Client: The target is the ATP-dependent Clp protease adapter protein ClpS from Planctomycetota.

Target sequence: MWHPEIDETPLRAPLWLSYPDPPGEDPSPEIDRESSVALDEELEKLWKVVVWNDPVNLMSYVVYVLQRLFGYSLEEATELMLEVHNDGKSIVKITEQERGERYVTRLHSYGLQATMEKDN

Starting minibinder: MKFYVIEREGSGLISILMLKEDGYLEDYAYDLNSGELMQVAYYPIQDVADDDASEEEVPEQFEEMVEEDGFEEFEADTLEEAVEQAKEYVANQ

Backbone model:
Amino acid sequence: MWHPEIDETPLRAPLWLSYPDPPGEDPSPEIDRESSVALDEELEKLWKVVVWNDPVNLMSYVVYVLQRLFGYSLEEATELMLEVHNDGKSIVKITEQERGERYVTRLHSYGLQATMEKDN
Amino acid sequence: MKFYVIEREGSGLISILMLKEDGYLEDYAYDLNSGELMQVAYYPIQDVADDDASEEEVPEQFEEMVEEDGFEEFEADTLEEAVEQAKEYVANQ
């Protein structure tokens, strides 16, 4: 069975002398840097879809809409609804701009208060 | 009229999405416990598609939503008939 704490090989020696590396050894800072740059560009394109508390809508209705539009389980939708109720708002989806706009439009069509904002 | 059915896990509600001939969608929730039917939404089919979707792309994006969301497609002549088919479908799941 795979373990997240794959044991250490002997330390030291130049990196190219690391014989078969166990899982979890990742000596590639340059890969991390390039991945970090690409990730930053992807994150700059993402938007938060936010649902706001609205005393007109029943809690059970909010759960129904979250399940209907986002496909969440009852448990996931309930947790998000409780954030809306208790904290005044909840981030219900993080997605690219055009998909976020579709979600906000549909949330409005279901009578919920929703906005979107950049995720950074 | 085509309509689309899905039961959300654990909610006790059946979603019945009706596609009208005028290009509007009517979304109904049927409560299996109380037997009540509520219209929960009414909007043009364009609302499911990208803002810049062409008239030809809108039906395609609607079909993508139906498939991704797991809806099953049916046909009925009336809302009453659609509700009965939806109840049968869910009962046989």
């Amino acid at each position: 069975m795979w373990h997240p704490e794959i044991d250490e090989t002997p330390l030291r020696a130049p990196l190219w002398l690391s014989y078969p590396d166990p899982p979890g050894e990742d000596p590639s800072p340059e890969i991390d840097r390039e991945s970090s740059v690409a990730l930053d560009e992807e994150l700059e394109k993402l938007w938060k879809v936010v649902v706001w508390n609205d005393p007109v809508n029943l809690m059970s209705y909010v759960v129904y809409v979250l399940q209907r539009l986002f496909g969440y389980s009852l448990e996931e939708a309930t947790e998000l609804m409780l954030e809306v109720h208790n904290d005044g708002k909840s981030i219900v989806k993080i997605t690219e701009q055009e998909r976020g706009e579709r979600y906000v439009t549909r949330l409005h069509s279901y009578g919920l208060q929703a906005t979107m904002e950049k995720d950074n | 009229m085509k309509f689309y059915v899905i039961e959300r896990e654990g909610s006790g509600l059946i979603s019945i999405l009706m596609l009208k001939e005028d290009g509007y969608l009517e979304d109904y929730a049927y409560d299996l416990n109380s037997g009540e039917l509520m219209q929960v939404a009414y909007y043009p089919i364009q609302d499911v598609a990208d803002d810049d979707a062409s008239e030809e792309e809108v039906p395609e994006q609607f079909e993508e939503m139906v498939e991704e969301d797991g809806f099953e497609e049916f046909e009925a002549d009336t809302l009453e008939e659609a509700v009965e088919q939806a109840k049968e479908y869910v009962a046989n799941q």

Consultant: All structures and outcomes here are computed predictions, not measurements.

Client: Compared with the start, does R8->S/E9->L/D47->L improve binding?

Consultant: Yes, predicted binding improves, and this design becomes the parent. Binder R8 sits close to target R68, another positive charge; S8 removes that pairing, touches target Y64 and hydrogen-bonds to Q67. L9 gives up a backbone hydrogen bond to target Q67. In another loop, D47 touches target T105 and hydrogen-bonds to S109, whereas L47 lies against R102, T105 and R106. Less repulsion and more nonpolar packing may both help.

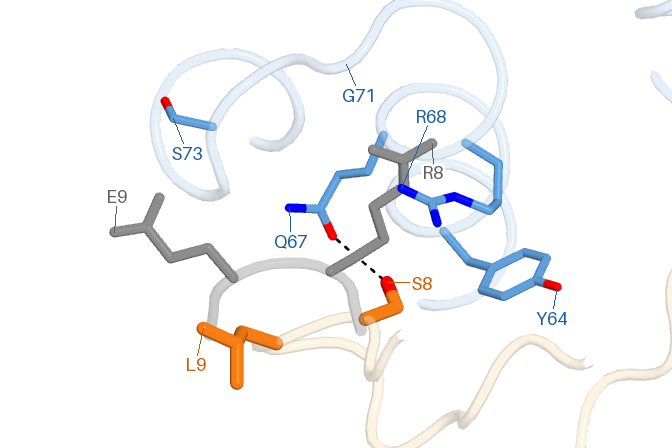
R8->S/E9->L near target Y64, Q67 and R68, with old side chains gray, new ones orange and target residues blue. These views use one predicted model apiece and draw its polar contacts as dashes; the text goes by what most predictions agree on, which may be fewer bonds.

Client: Is L9->N/V40->E/D50->T a gain or a loss?

Consultant: Seemingly a large loss, with no reliable binding mode predicted. In the parent, L9 grazes the target, D50 forms a salt bridge with target R99, and V40, on the fourth strand, nestles against target Y61, Y64 and Y110. Burying a charge among those rings is a plausible cause, though the other changes may contribute.

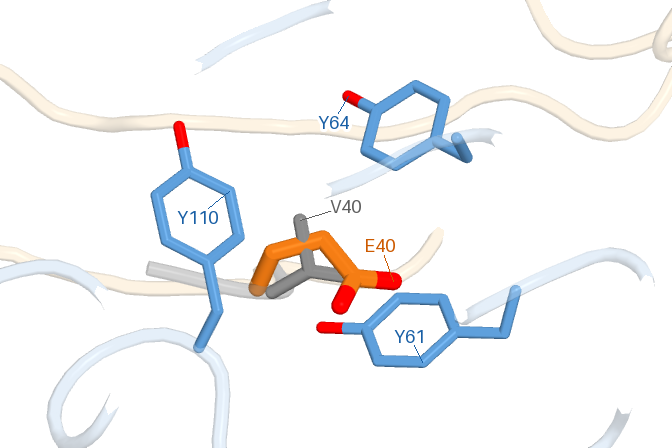
V40->E overlaid on the parent's pose, beside target Y61, Y64 and Y110.

Client: Would L47->D disrupt binding?

Consultant: Yes, predicted binding is severely disrupted, and the binder has no dependable placement. Since this change comes alone, L47 matters in this parent. Leucine probably covers the hydrocarbon parts of target R102, T105 and R106 in a way that a short, charged aspartate cannot, despite the nearby positive charges.

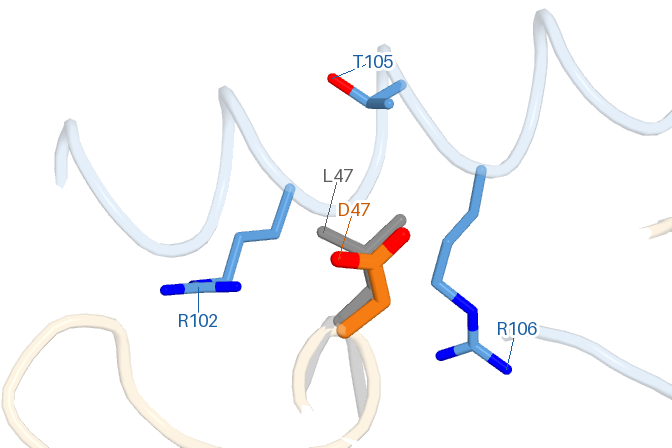
L47->D overlaid on the parent's pose, beside target R102, T105 and R106.

Client: What happens when the binder carries V48->G/F71->W?

Consultant: Binding is predicted to deteriorate sharply, leaving no convincing complex. The parent's V48 only brushes target R106, while its F71 rests on target R68. Glycine could loosen the loop that holds binder L47, or tryptophan could be too bulky for its site; this design cannot separate the two.

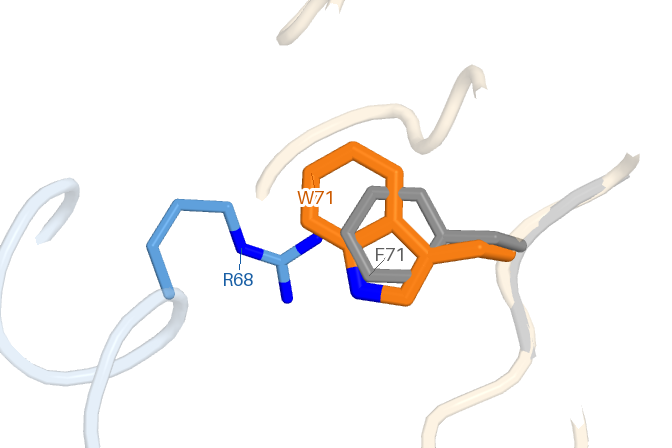
F71->W overlaid on the parent's pose, beside target R68.

Client: Is it true that I6->K/L9->E/D51->E leaves binding unaffected?

Consultant: No, predicted binding drops. Binder I6, on the first strand, leans on target R68, but K6 makes no lasting contact. Binder E9 touches target L74, and E51 behaves like D51, pairing with target R102 while close to the negative E98. Elsewhere, binder D27 gains a salt bridge to target R68, and A29 loses contact with target Y64. Putting a positive charge near an arginine may be the cost, but that change is not isolated.

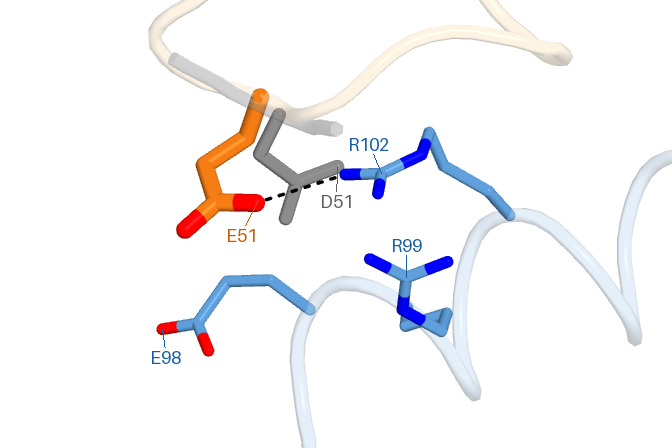
D51->E beside target E98, R99 and R102.

Client: Does L47->I/D51->E improve on the parent?

Consultant: No, predicted binding declines steeply, and the binder's position becomes uncertain. E51 keeps its salt bridge in the previous design, so suspicion falls on I47. Isoleucine branches closer to the backbone than leucine and may fit poorly against target R102, T105 and R106, although both changes could share the blame.

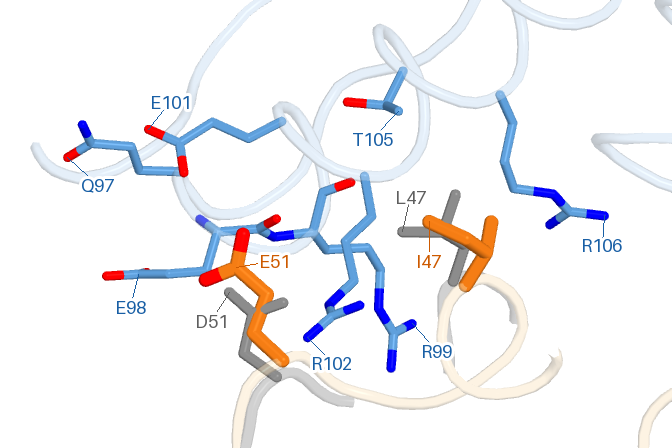
L47->I/D51->E overlaid on the parent's pose, near target E98, R102, T105 and R106.

Client: Is S8->L a gain or a loss?

Consultant: A predicted gain, making this the new parent. Serine's hydrogen bond to target Q67 gives way to leucine packing against both Y64 and Q67. The binder shifts: its L9 now touches target S73 and makes backbone hydrogen bonds to Q67 and L74. Binder L13 and S15 stop packing against target Y64, and Y43 loses a hydrogen bond to target R106. The larger nonpolar side chain seems to seat the loop well enough to outweigh those losses.

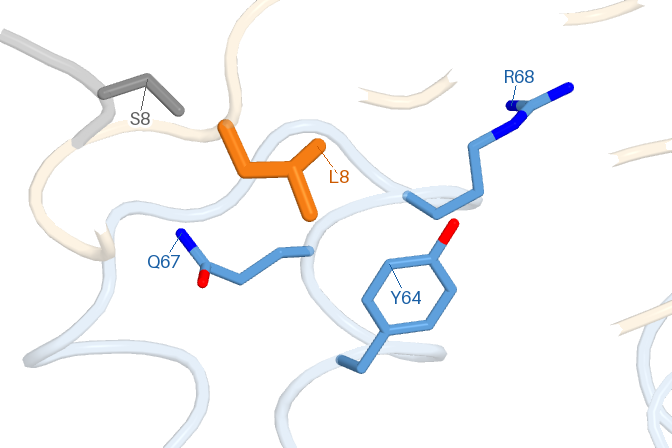
S8->L beside target Y64, Q67 and R68.

Client: Would D31->V disrupt binding?

Consultant: Yes, the prediction is heavy disruption, with no trustworthy binding mode. Binder D31, on the third strand, has no persistent contact with the target, so the contacts do not explain this result.

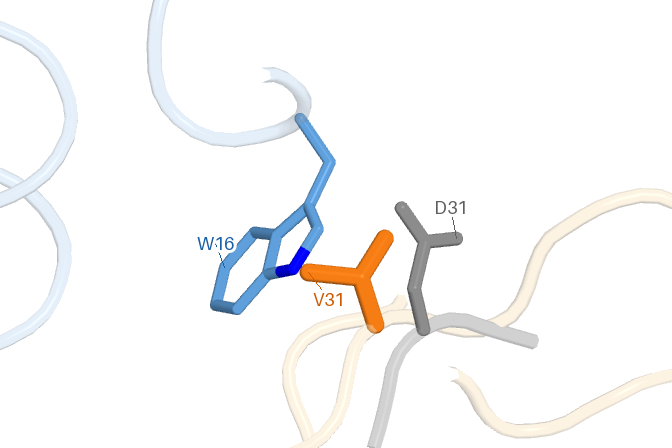
D31->V overlaid on the parent's pose, with target W16.

Client: What happens with A29->L/D69->E?

Consultant: Modelled binding deteriorates greatly. Binder L29 touches target Y64, as alanine does. On the binder's helix, D69 forms salt bridges with target R68 and R106, but E69 keeps only R68. The longer acid may be poorly placed to reach both arginines, or leucine may crowd the tyrosine.

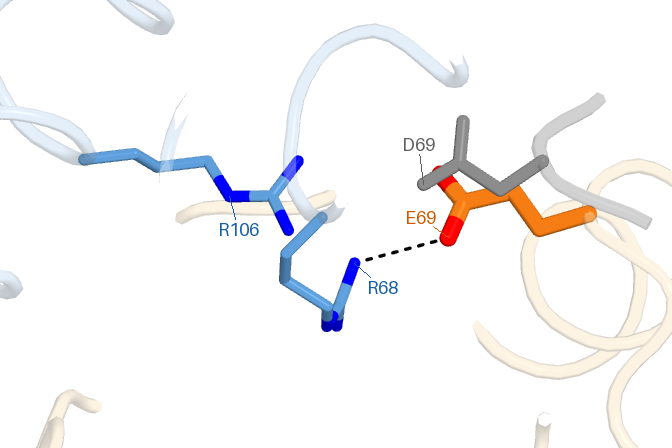
D69->E beside target R68 and R106.

Client: Is it true that Y24->L/E55->M leaves binding unaffected?

Consultant: Yes, predicted binding is essentially unaffected. Neither binder position, one on the third strand and one in a loop, engages the target steadily before or after, which probably explains the tolerance. The parent stays.

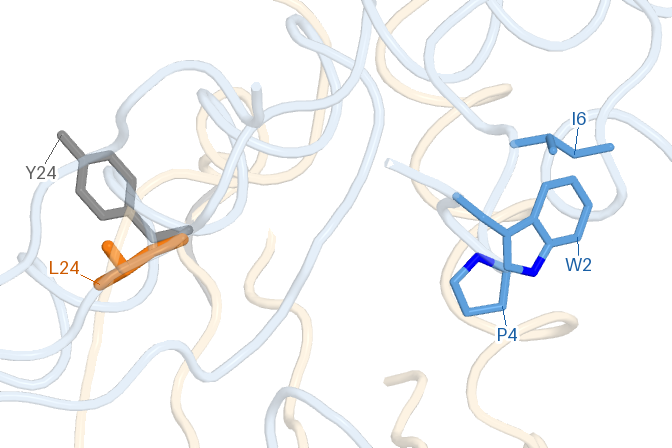
Y24->L with target W2, P4 and I6.

Client: Does Y43->F improve on the parent?

Consultant: No, predicted binding is on a par, and Y43 is retained. On the binder's fourth strand, phenylalanine loses tyrosine's hydrogen bond to target Y110 but still lies against S109 and Y110. The ring appears to matter more than its hydroxyl.

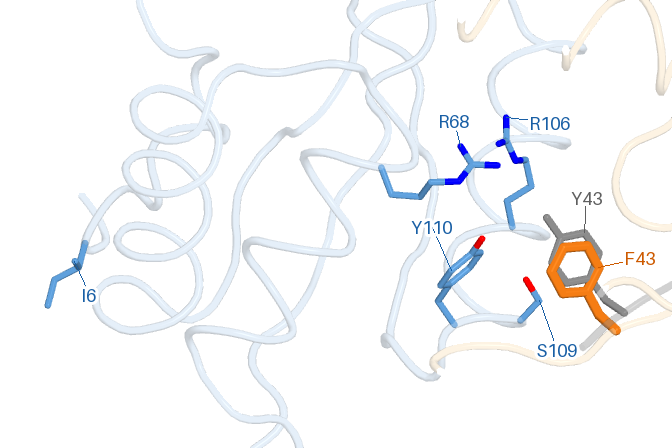
Y43->F near target R106, S109 and Y110.

Client: Is M38->A a gain or a loss?

Consultant: Seemingly neither; the prediction is a wash, and the parent stands. Binder position 38 is also on the fourth strand, but neither methionine nor alanine holds a target contact there, so trimming it appears to cost little.

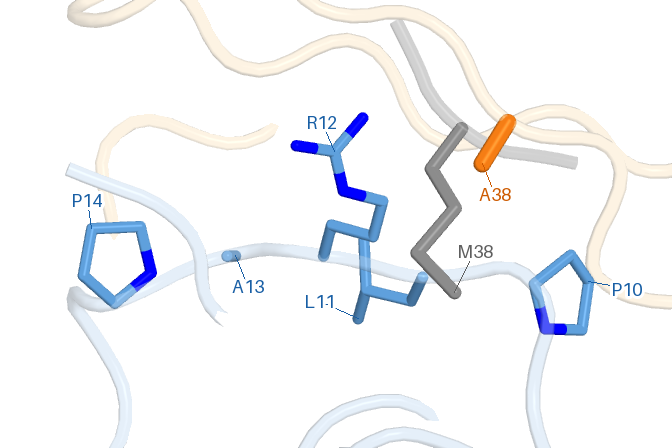
M38->A with target P10 through P14.

Client: Would L9->E/F71->L disrupt binding?

Consultant: No, it enhances predicted binding and becomes the parent. Binder E9 keeps the contact with target S73 and the hydrogen bonds to Q67 and L74, which use its backbone. L71 rests on target R68, as F71 does. New contacts form from binder L8 to target R68 and from binder Q61 to target R102. The smaller L71 might let the binder settle around R68, and glutamate might suit an exposed loop, but neither earns the credit alone.

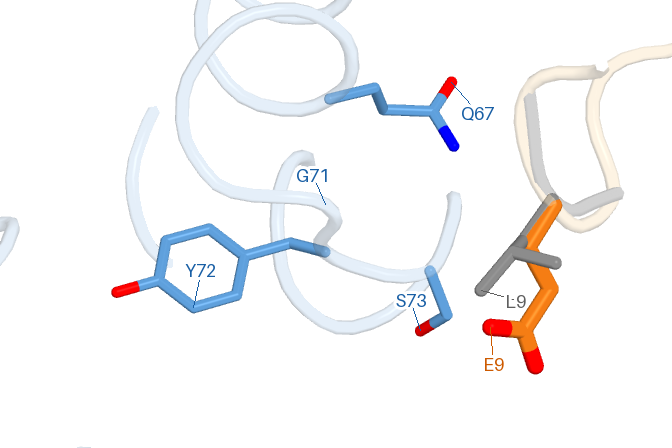
L9->E near target Q67, Y72 and S73.

Client: What happens with E9->D/D31->S/A41->V?

Consultant: Predicted binding stays level, so the parent is kept. Binder D9 preserves the backbone hydrogen bonds, S31 makes no steady contact, and V41 touches target Y110 as alanine does. Nearby contacts trade off: binder V40 gains target Y110 but loses its backbone hydrogen bond to Y61, and L47 leaves target T105. Position 31 evidently need not be aspartate in this combination, despite the result with valine.

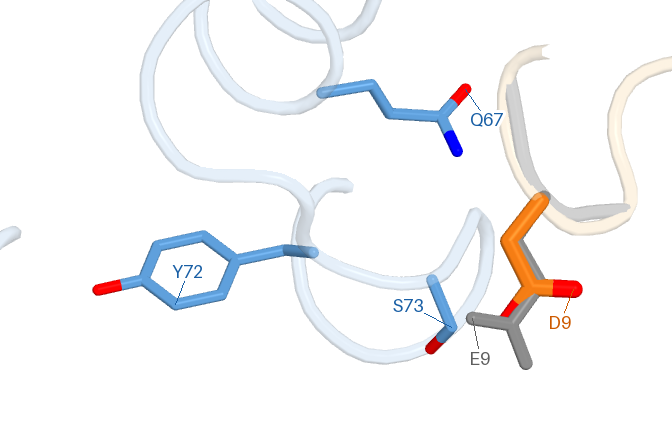
E9->D near target Q67, Y72 and S73.

Client: Is it true that A41->Y/Y43->V leaves binding unaffected?

Consultant: No, predicted binding falls a long way. Binder Y41 reaches target S109 and Y110, but V43 only skims S109 and loses Y110. Binder V40 also loses its hydrogen bond to target Y61, and D27 its packing against target Y110. A ring at position 41 apparently cannot replace the one at 43.

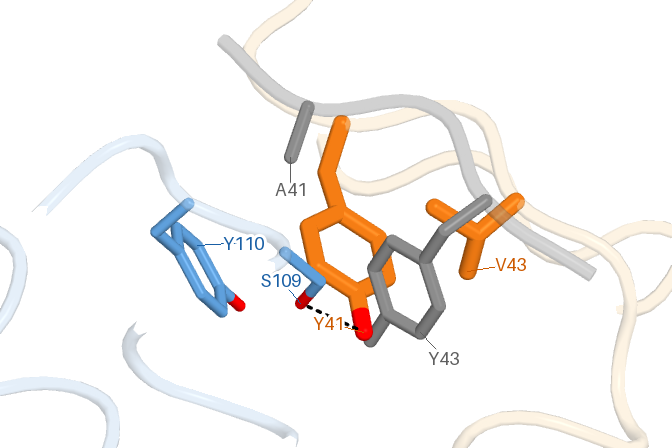
A41->Y/Y43->V beside target S109 and Y110.

Client: Does M38->W/A41->F/L47->D improve on the parent?

Consultant: No, predicted binding declines. Binder W38 finds no steady contact, F41 extends across target S109 and Y110, and D47 swaps leucine's packing against target T105 for a hydrogen bond and contact with S109. Binder V40 again loses its bond to target Y61. The decline agrees with the earlier L47->D design, though it is milder here and the bulky F41 may also play a part.

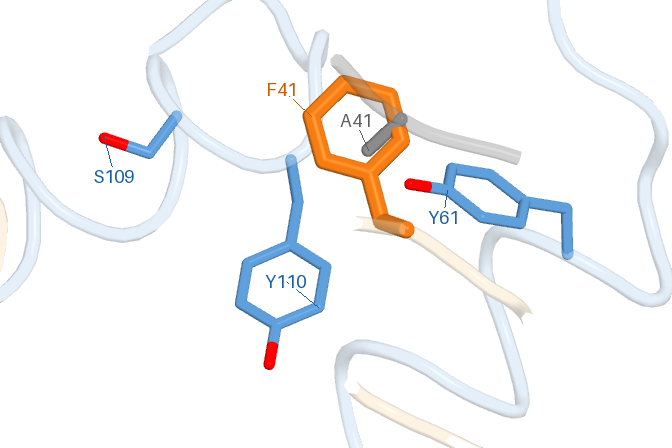
A41->F near target Y61, S109 and Y110.

Client: Is D27->W a gain or a loss?

Consultant: A large predicted loss, with no credible placement on the target. From the binder's third strand, D27 hydrogen-bonds to target Y64 and Y110 and forms a salt bridge with R68. Tryptophan lacks the charge and the acceptor oxygens for that network, and is probably too large for the space.

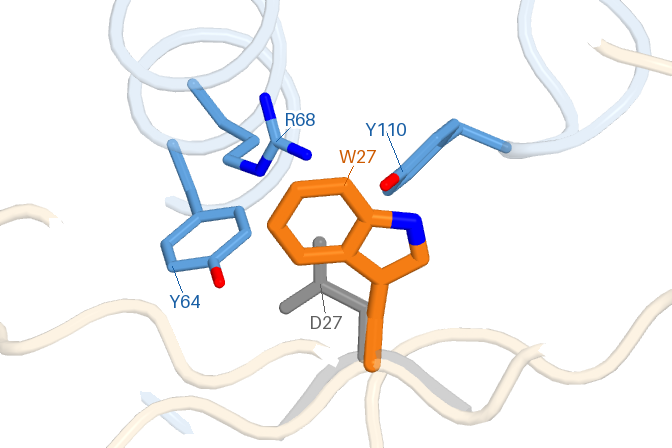
D27->W overlaid on the parent's pose, beside target Y64, R68 and Y110.

Client: Would Y43->Q/D69->G disrupt binding?

Consultant: Yes, modelled binding is badly disrupted, and the binder sits differently. Its Q43 meets target V56 and L58 instead of S109 and Y110, while G69 only grazes target Y64, with the salt bridges to R68 and R106 gone. Removing the ring and the acid together probably unmoors the binder, and glycine may also weaken its helix.

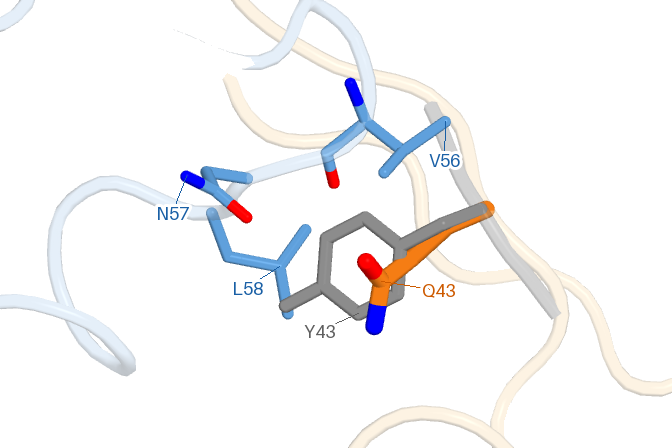
Y43->Q with the parent overlaid on the new pose, near target V56, N57 and L58.

Client: Which design is best overall?

Consultant: The parent produced by L9->E/F71->L, which is predicted to bind far better than the start, with a confidently modelled interface. Its net changes are R8->L/D47->L/F71->L, as position 9 is back to glutamate.

Its sequence: MKFYVIELEGSGLISILMLKEDGYLEDYAYDLNSGELMQVAYYPIQLVADDDASEEEVPEQFEEMVEEDGLEEFEADTLEEAVEQAKEYVANQ

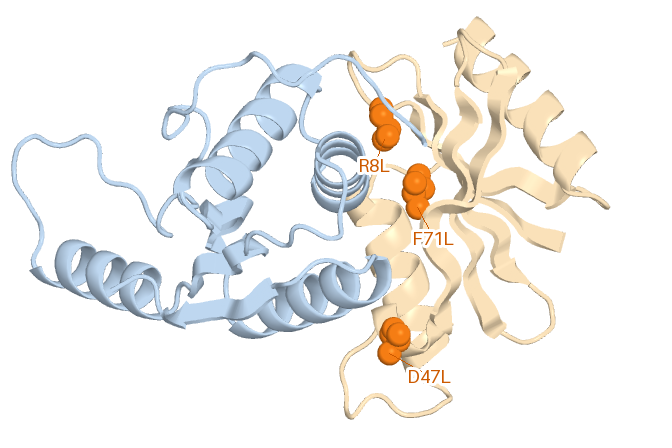
The whole final complex, with the target pale blue, the binder pale orange and side chains that differ from the start as orange spheres.

Client: What does this target want from a binder?

Consultant: The predictions favor short acids facing the target's arginines, surrounded by well-fitted nonpolar packing. Binder D27 ties together target Y64, R68 and Y110, while binder D69 spans target R68 and R106. On the binder's strands, they favor a small A29 and a nonpolar V40 against the target's tyrosines, and an aromatic ring at 43, either tyrosine or phenylalanine, against target S109 and Y110.

In the binder's loops, they favor leucine at 8, against target Y64, Q67 and R68, and at 47, against target T105. Leucine at 71 has support only alongside E9. Binder position 9 works mainly through its backbone, and positions 24, 38 and 55 look tolerant.

The predictions argue against binder W27, D47 and V31, the last showing that a residue without steady target contacts can still matter. With less certainty, because the changes come in groups, they also disfavor charge at 6 or 40, extra bulk at 29 or 71, isoleucine at 47, glycine at 48, removing the ring at 43, and lengthening or removing the acid at 69.